# Side-chain substitutions in a minibinder against an ABC transporter ATPase

The target is the ATPase component of an ABC-type multidrug transport system from Bacillota.

Target sequence: MNEIIKVKNLSKKIKKRTIINNVSFSIEKGDICGFIGPNGSGKTTIMRLLTNLITPTSGEIYLNNINVNKNRKKALQNIGAIVETPVFFPYFTGEKALLNLVMLTNLNSKDRKKQVKKVLKIVNLQDQSKYKISTYSLGMKQRLGIAQALLNNPKIILLDEPSNGLDPIGIIELRKLILKLNKENNITFFISSHLLDELQKICNKILIIKKGELIWNGKSKDLFNSHTNLEKVFVNLINS

Starting binder sequence: MSEFEERLNRLTEEELERIRKYFVLQLEQFAEQIAQNFDDEKELIGKLAEVFLNMADPYPEHLKEEKR

Predicted structure:
Amino acid sequence: MNEIIKVKNLSKKIKKRTIINNVSFSIEKGDICGFIGPNGSGKTTIMRLLTNLITPTSGEIYLNNINVNKNRKKALQNIGAIVETPVFFPYFTGEKALLNLVMLTNLNSKDRKKQVKKVLKIVNLQDQSKYKISTYSLGMKQRLGIAQALLNNPKIILLDEPSNGLDPIGIIELRKLILKLNKENNITFFISSHLLDELQKICNKILIIKKGELIWNGKSKDLFNSHTNLEKVFVNLINS
Amino acid sequence: MSEFEERLNRLTEEELERIRKYFVLQLEQFAEQIAQNFDDEKELIGKLAEVFLNMADPYPEHLKEEKR
């Protein structure tokens, strides 16, 4: 009931290499879960498995208690995902880009326009929505990507390195948006990032992966005492 | 000749190449949402074609500078 993401004994081999080796974890409804590890540890592979862009070699994934491999469409109904930097057609305005993409949802014509206005307001792009995306900063493009992810009213948002390339103001705005969506819209987040200070500020759950294996799984408050931070604990665990 | 073919024939090679690049990137970003919203592959293909063609004509008729 509380578990909105459940992964059981998940493994993935690509070209005879084991990329993910027997990973198990769960994420509860309303969590903001930080997913960290060194480059090449399997973070993006896990993200692609969770969104069913690739299938596991073995193991099971449940989204909202639905097995992804058995009922893909129903399991993915409640997910929005952004893999790295979102890309939009630069001649579109922000509004037009979302109006074009919302046609790929199951919303009718009237509800599509309403939804586009709603998600633009949520990400604070309503005043810039009629300008061409070619004029947007990287931070504005990232917020537009989150608006895109919100188009189908997801319960879960997966973010793969969402702060990559953002300036300090963009990172602060992204953090505030994640906290707002979590608190006000009850959205569960699964976020990979190498910005450990940012994850420490927002995450209540942490997963650490190294060489395709989960080396930590627990609440963020259990990962360190009051005298350490996530960065120090992460470095110690990776180097051990 | 279908409406789709007529709209395609009006694209320059530069426009077509640019649209193709971003259309592929949009599909990659939306793969999970696309899969969950359509049970009928013909309906999905039709919607994808409409998304592609809207990239050729990114502004509504009332906002265009040129006729089409």
């Amino acid at each position: 009931m509380n578990e909105i993401i459940k992964v059981k004994n998940l493994s993935k081999k690509i070209k005879k290499r084991t990329i993910i080796n027997n990973v198990s974890f769960s994420i509860e409804k309303g969590d903001i879960c930080g997913f960290i590890g060194p480059n090449g540890s399997g973070k993006t592979t896990i993200m692609r498995l969770l969104t069913n862009l690739i299938t596991p070699t073995s193991g099971e994934i449940y989204l909202n208690n639905i097995n992804v491999n058995k009922n893909r469409k129903k399991a993915l109904q409640n997910i929005g995902a952004i893999v790295e930097t979102p890309v939009f057609f630069p001649y579109f305005t922000g509004e037009k880009a979302l109006l074009n993409l919302v046609m790929l949802t199951n919303l009718n014509s009237k509800d599509r326009k309403k939804q586009v206005k709603k998600v633009l307001k949520i990400v604070n792009l309503q005043d810039q929505s009629k300008y061409k995306i070619s004029t947007y900063s990287l931070g504005m493009k990232q917020r537009l990507g989150i608006a895109q992810a919100l188009l189908n009213n997801p319960k879960i948002i997966l973010l793969d390195e969402p702060s990559n390339g953002l300036d300090p103001i963009g990172i602060i705005e992204l953090r505030k948006l994640i906290l707002k969506l979590n608190k006000e819209n009850n959205i569960t987040f699964f976020i990979s990032s190498h910005l450990l200070d940012e994850l420490q500020k927002i995450c209540n759950k942490i997963l650490i992966i190294k060489k395709g294996e989960l080396i930590w799984n627990g609440k963020s408050k259990d990962l360190f005492n009051s005298h350490t931070n996530l960065e120090k604990v992460f470095v110690n665990l990776i180097n051990s | 000749m279908s409406e789709f073919e007529e709209r395609l024939n009006r694209l320059t090679e530069e426009e077509l190449e640019r649209i193709r690049k971003y259309f592929v990137l949009q599909l990659e970003q939306f793969a999970e949402q696309i899969a969950q919203n359509f049970d009928d592959e013909k309906e999905l293909i039709g919607k994808l074609a409409e998304v592609f063609l809207n990239m050729a004509d990114p502004y509504p008729e009332h906002l265009k500078e040129e006729k089409r």

Every structure and every effect on binding described here comes from computation, not from measurement.

## Trial 1: L25Y and N37S

The binder's L25, in helix 2, becomes tyrosine, and its loop residue N37 becomes serine. Their original contacts are unknown, because the model cannot place the starting binder reliably on the target. Predicted affinity decreases. The variant's placement is also uncertain, so no contact explains the loss, and the start remains the parent sequence.

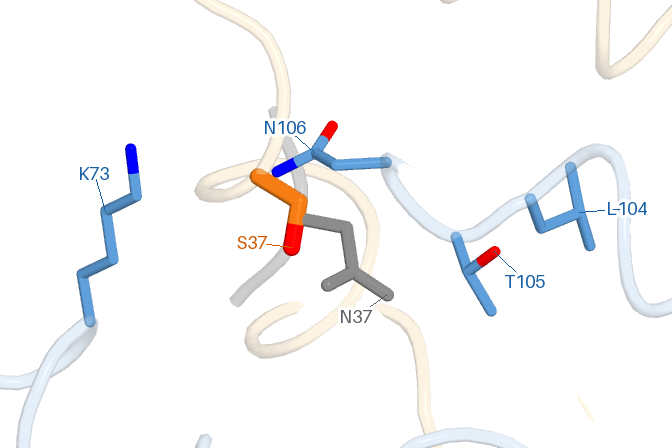
N37S beside target K73, L104, T105 and N106, with the old side chain in gray, the new one in orange and target residues in blue. Here and below, any dashes link polar atoms that lie close in one sampled model; the description keeps to bonds found in a majority of the models.

## Trial 2: Q26D

Aspartate replaces Q26, a residue of binder helix 2 with no assignable partner. The substitution is expected to hurt. It shortens the side chain and adds a negative charge, but without a dependable complex neither feature can be blamed. Q26 stays.

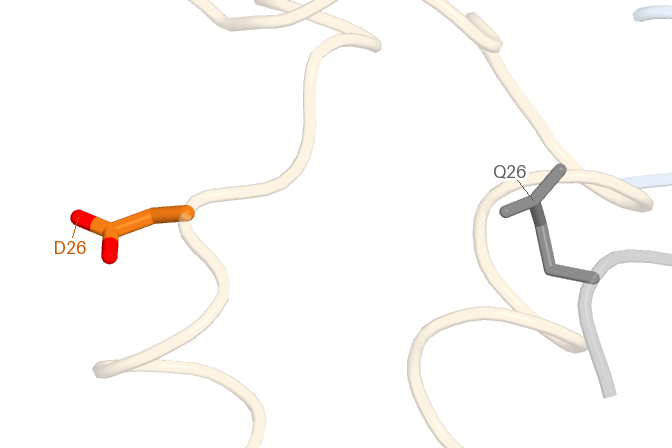
Q26D, with the old binder laid onto the new pose and no target residue near enough to draw.

## Trial 3: L25F

Binder L25, its contacts still undefined, changes to phenylalanine. By the model, this variant is less likely to bind. It finds no settled position on the target, which leaves the cause open, and leucine is retained.

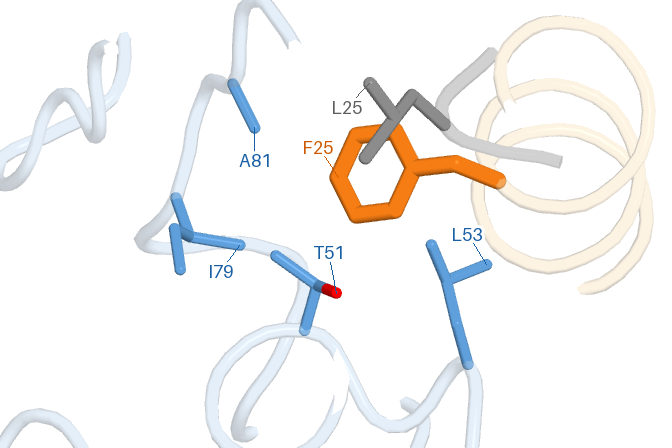
L25F with target T51, L53, I79 and A81, the old binder overlaid on the new pose.

## Trial 4: M55Y

In binder helix 3, tyrosine takes the place of M55, whose partners are likewise unresolved. The change is predicted to diminish binding. The complex remains too uncertain to suggest why, and the parent sequence is unchanged.

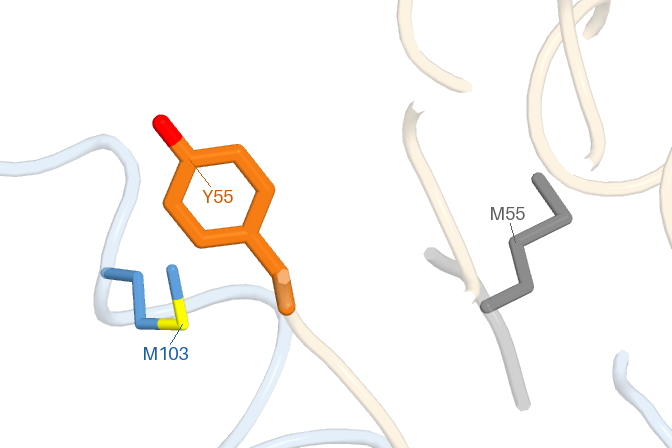
M55Y near target M103, with the old binder superposed on the new pose.

## Trial 5: E32P

Proline replaces E32 in binder helix 2, where the glutamate has no established contact. Predicted affinity increases. The binder now takes up a well-defined position, with P32 resting against target T51. A compact nonpolar ring may suit this spot better than a carboxylate, which is costly to strip of water. Proline also restricts the backbone and could shape the end of the helix. E32P enters the parent sequence.

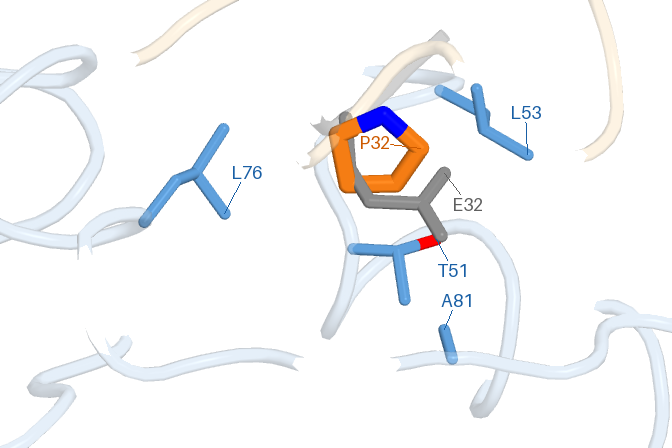
E32P among target T51, L53, L76 and A81.

## Trial 6: E50W and E66V

Two binder glutamates change together: E50, which lies against target M103, becomes tryptophan, and E66, a loop residue touching target Y91, becomes valine. Predicted affinity decreases sharply. The model can no longer place the binder with confidence, and both substitutions are dropped. Tryptophan may be too bulky beside target M103, although its effect cannot be separated from that of the valine.

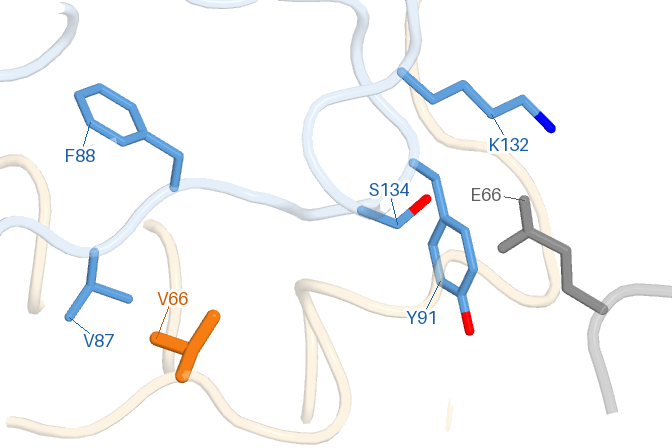
E66V with target V87, F88 and Y91, the variant laid onto the earlier design's pose.

## Trial 7: R18E and E66S

Binder R18, in helix 2, only grazes target Y91, while binder E66 leans on the same residue. They become glutamate and serine, respectively. Together they are predicted to boost binding.

E18 both lies against target Y91 and forms a hydrogen bond with it, whereas S66 has no lasting partner. Elsewhere, binder Q29 gains packing against target Q148, and binder Q36 loses it against target N152. The new hydrogen bond is a plausible source of the gain, since a carboxylate is a good acceptor for a tyrosine hydroxyl, but this trial isolates neither substitution. Both are carried forward.

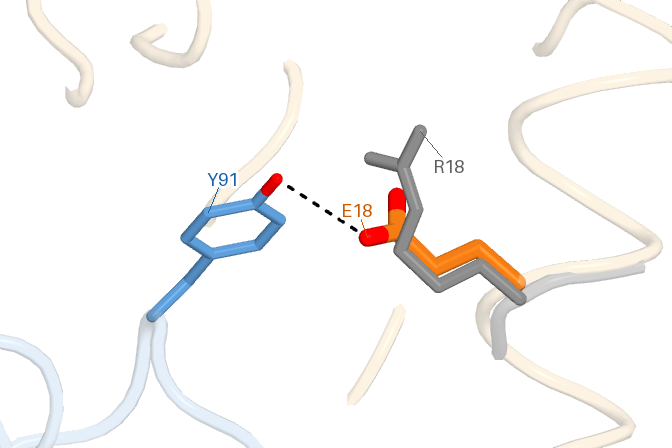
R18E next to target Y91.

## Trial 8: L25Y and D39S

Tyrosine replaces binder L25, which now sits against target V87, and serine replaces binder D39, a loop residue salt-bridged to target K73. The pair is expected to hurt. Y25 still meets V87, but S39 makes no persistent contact. Binder Q29 also loses its hydrogen bond and packing with target Q148, and binder Q33 its hydrogen bond to target N152. The missing salt bridge may matter, as may the larger ring, given that aromatics at position 25 also fare poorly in trials 1 and 3. Neither change is kept.

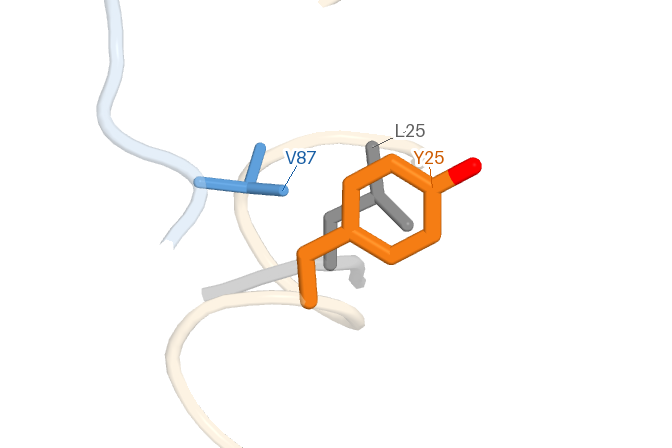
L25Y beside target V87.

## Trial 9: Q26I and F30H

In binder helix 2, Q26 becomes isoleucine and F30 becomes histidine. The glutamine touches target F88, and the phenylalanine nestles among target L101, L104, T105, Q148 and L151. The variant is far less likely to bind, by the model.

I26 contacts target V87 instead, and H30 reaches only L101 and Q148. Binder E18 lets go of target Y91, and binder Q29 loses its hydrogen bond to target Q148. A smaller, more polar ring probably fills the leucine-rich pocket poorly, though I26 may share the blame. The parent sequence stands.

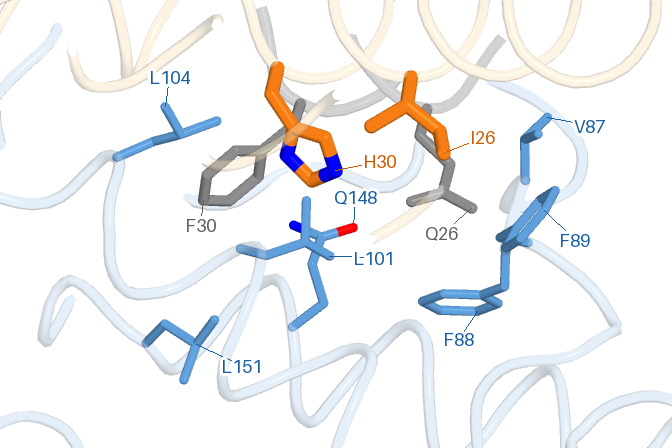
F30H and Q26I with target V87, F88, L101, L104, Q148 and L151.

## Trial 10: E18M

Methionine replaces binder E18, the hydrogen-bonding and packing partner of target Y91. Predicted affinity decreases. M18 merely brushes the tyrosine, and binder P58 loses contact with target F89 and Y91. Neither methionine nor the original arginine engages Y91 well, which suggests that a good acceptor counts for more here than length. E18 is retained.

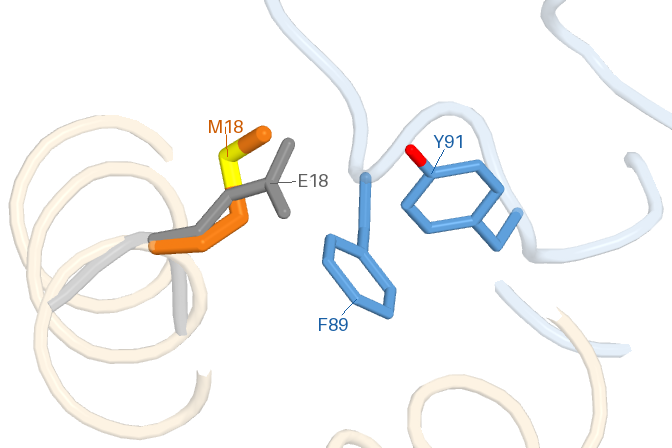
E18M near target F89 and Y91.

## Trial 11: N37Y

The binder's loop residue N37 hydrogen-bonds to the backbone of target L104 and touches target T105 and N106. Changing it to tyrosine is predicted to diminish binding greatly.

Y37 lies against target K73 and L104 and bonds to the backbone of L104 and T105. Binder A31, P32 and F38 gain contacts with target L53, A81 and R72, respectively. However, binder Q29 parts from target Q148, and binder F30 from target L104. The large ring seems to shift the binder, trading central contacts for less valuable ones. N37 stays.

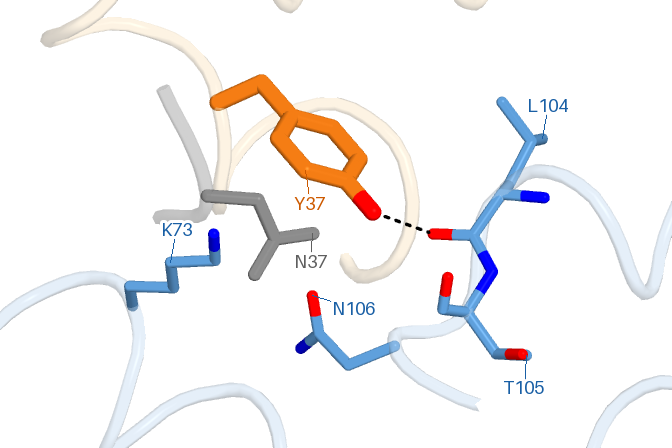
N37Y with target K73, L104, T105 and N106, the old binder laid onto the new pose.

## Trial 12: M55V

Valine replaces binder M55, which now rests on target F89 and F92. The substitution is expected to hurt. V55 keeps both partners and adds a backbone hydrogen bond to target Y91. Binder F23 and Q26 reach target F89, and Q26 bonds to the backbone of target V87. Against these gains, binder E18 loses its hold on target Y91, and binder Y22 on target F88. The short, branched side chain may force the binder to sit differently on this aromatic loop. Methionine is kept.

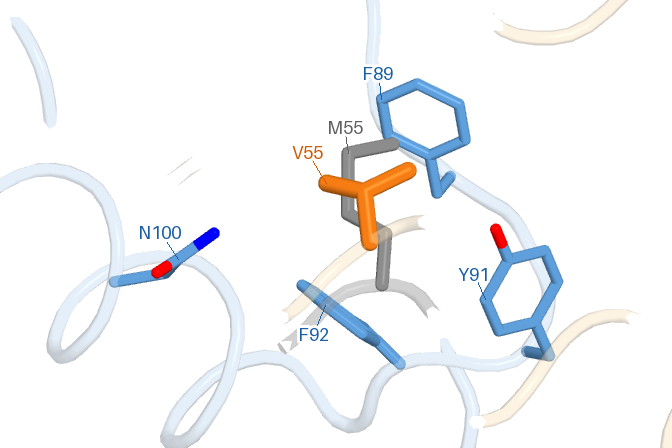
M55V among target F89, Y91, F92 and N100.

## Trial 13: K47D

Binder K47, in helix 3, lies close to another positive charge, target R112, and is replaced by aspartate. Predicted affinity decreases steeply. Although charge reversal might have relieved a repulsion, no reliable complex emerges. Aspartate is short and a poor helix former, so it may unsettle the helix without reaching the arginine, but there are no contacts to confirm this. K47 remains.

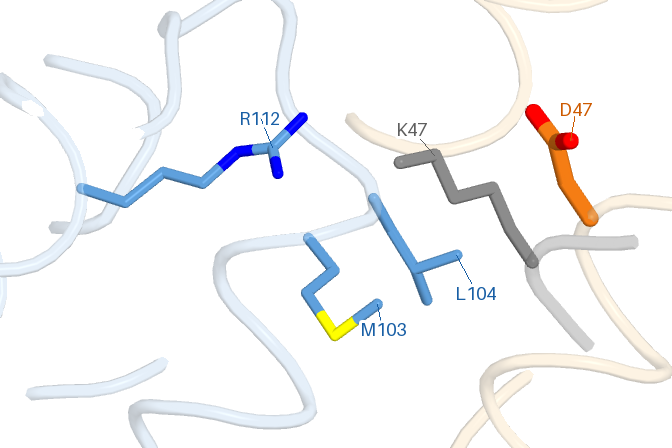
K47D near target M103, L104 and R112.

## Trial 14: L48M

Methionine takes the place of binder L48, a helix 3 residue in contact with target L104. By the model, the variant is much less likely to bind. Its position on the target becomes uncertain, even though the side chain stays hydrophobic. Leucine's branched shape may provide a fit that a flexible chain cannot, and the parent sequence keeps it.

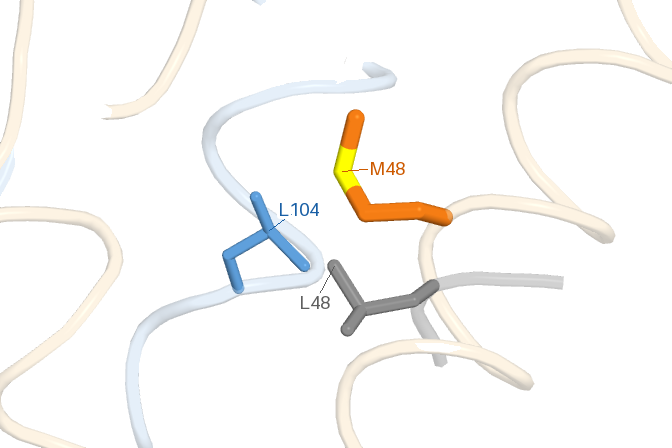
L48M beside target L104.

## Trial 15: Q26S and Q36N

Two binder glutamines are shortened. Q26, against target F88, becomes serine, and Q36, in the loop beside target K73, L76 and Q77, becomes asparagine. Predicted affinity is essentially unchanged.

S26 only skims target V87, while N36 touches target K73 and makes a backbone hydrogen bond with it. Binder A35 gains a backbone-to-backbone bond with target L104, as binder N37 loses its own bond there and its contact with target T105. These gains and losses may roughly cancel. The pair is not adopted.

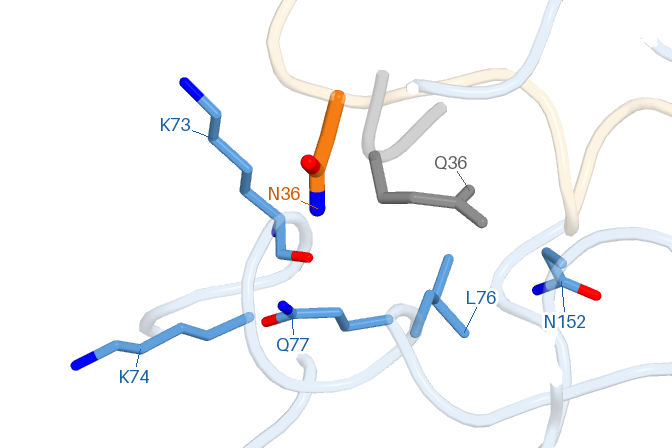
Q36N with target K73, K74, L76, Q77 and N152.

## Trial 16: M55H

Histidine replaces binder M55 at its contact with target F89 and F92. This is expected to hurt badly. The variant has no dependable binding geometry and is set aside. With tyrosine and valine also falling short of their parent sequences, the position appears to favor a flexible, unbranched, nonpolar chain that can mold itself to the two rings.

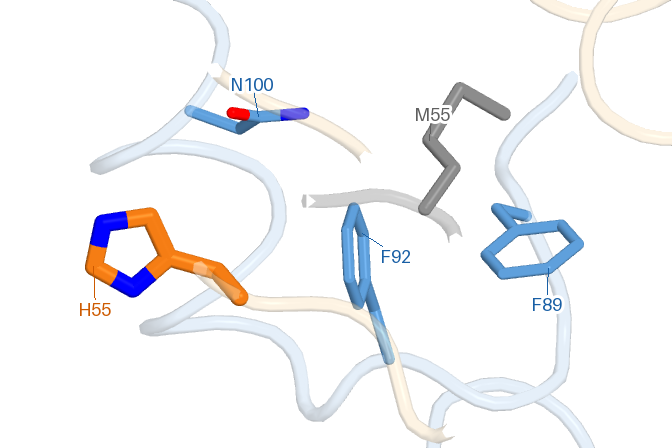
M55H with target F89, F92 and N100, the variant overlaid on the earlier design's pose.

## Trial 17: Q29Y

Tyrosine replaces Q29 in binder helix 2. The glutamine lies against target P86 and Q148 and hydrogen-bonds to both Q148 and the backbone of target V87. The change is predicted to diminish binding severely. Y29 retains only the P86 contact, and binder Q33 loses its bond to the backbone of target A149. An amide donates and accepts hydrogen bonds through separate atoms, an arrangement that a bulky phenol probably cannot reproduce here. Q29 stays.

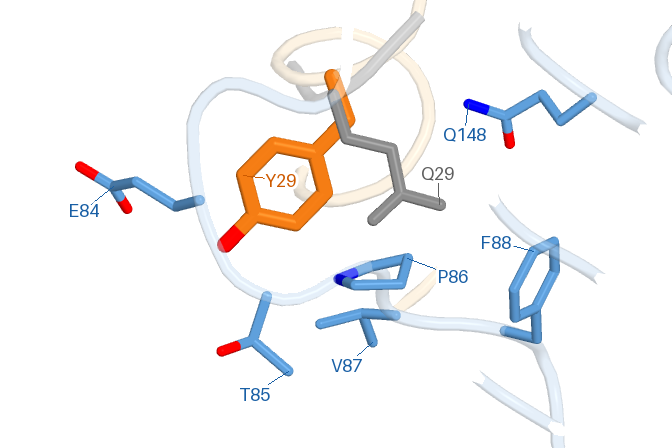
Q29Y beside target P86, V87, F88 and Q148.

## Trial 18: P58A

Binder P58, in helix 3, touches target F89, Y91 and F92 and is changed to alanine. Predicted affinity increases.

A58 contacts only F92, but other binder residues gain interactions: Q26 bonds to the backbone of target V87, K47 bonds to the backbone of target M103, and P60 settles against target Y91. Binder E18 loses its packing with Y91 while keeping the hydrogen bond. Alanine restores a backbone NH and favors a helix, so it may let helix 3 relax into a better fit. P58A is kept.

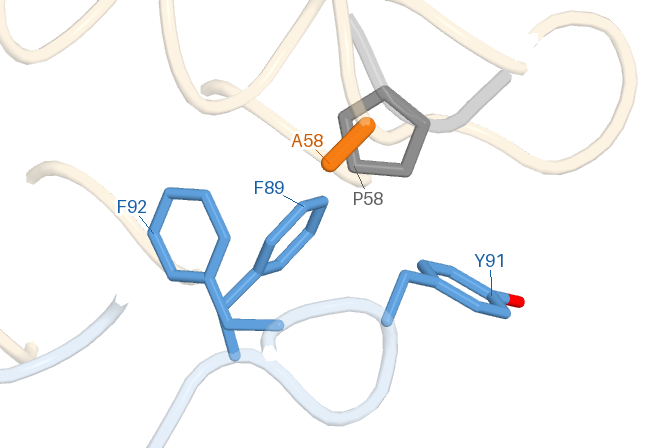
P58A with target F89, Y91 and F92.

## The resulting design

The best design carries R18E, E32P, P58A and E66S. Its predicted affinity is far higher than that of the start, and its interface is modelled with confidence.

Final binder sequence: MSEFEERLNRLTEEELEEIRKYFVLQLEQFAPQIAQNFDDEKELIGKLAEVFLNMADAYPEHLKESKR

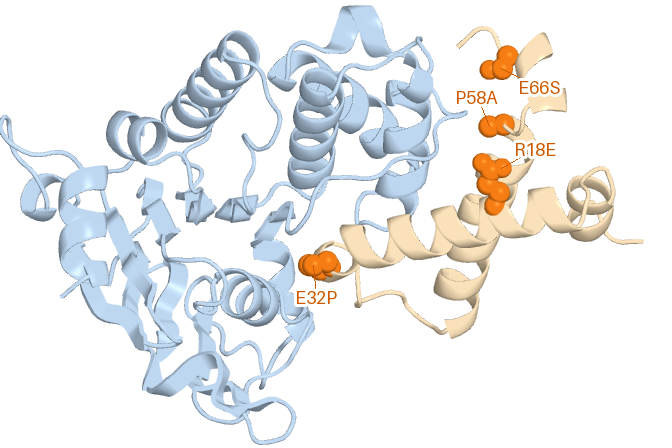
The whole final complex, with the target in pale blue, the binder in pale orange and the side chains that differ from the start as orange spheres.

## What this target wants from a binder

The predictions favor closely fitted nonpolar side chains on two target surfaces. On the leucine-rich patch of target L101, L104 and L151, binder F30 supplies a hydrophobic ring, while binder I34, F38, L48 and V51 gather around L104. Along the target loop from V87 to F92, binder I19, Y22, M55 and A58 provide packing, with Y59, P60 and L63 against target Y91. Shape seems to matter as much as hydrophobicity: leucine is preferred to methionine at binder position 48, and methionine to every alternative tried at 55.

The favored polar groups have specific partners. Binder position 18 suits a glutamate that accepts a hydrogen bond from target Y91. Glutamines at binder positions 29 and 33 reach the target backbone, the first at V87 and the second at Q148 and A149. Lysine is preferred to aspartate at binder position 47, despite the nearby target R112. Proline depends on its setting, being favored over glutamate at binder position 32 but not over alanine at 58.

The predictions argue against aromatic rings at binder positions 25, 29, 37 and 55. Histidine at 30 and tryptophan at 50 are also suspect, though each is tested only alongside another substitution. Added contacts do not by themselves raise predicted affinity, so each substitution is best judged by what happens across the whole interface.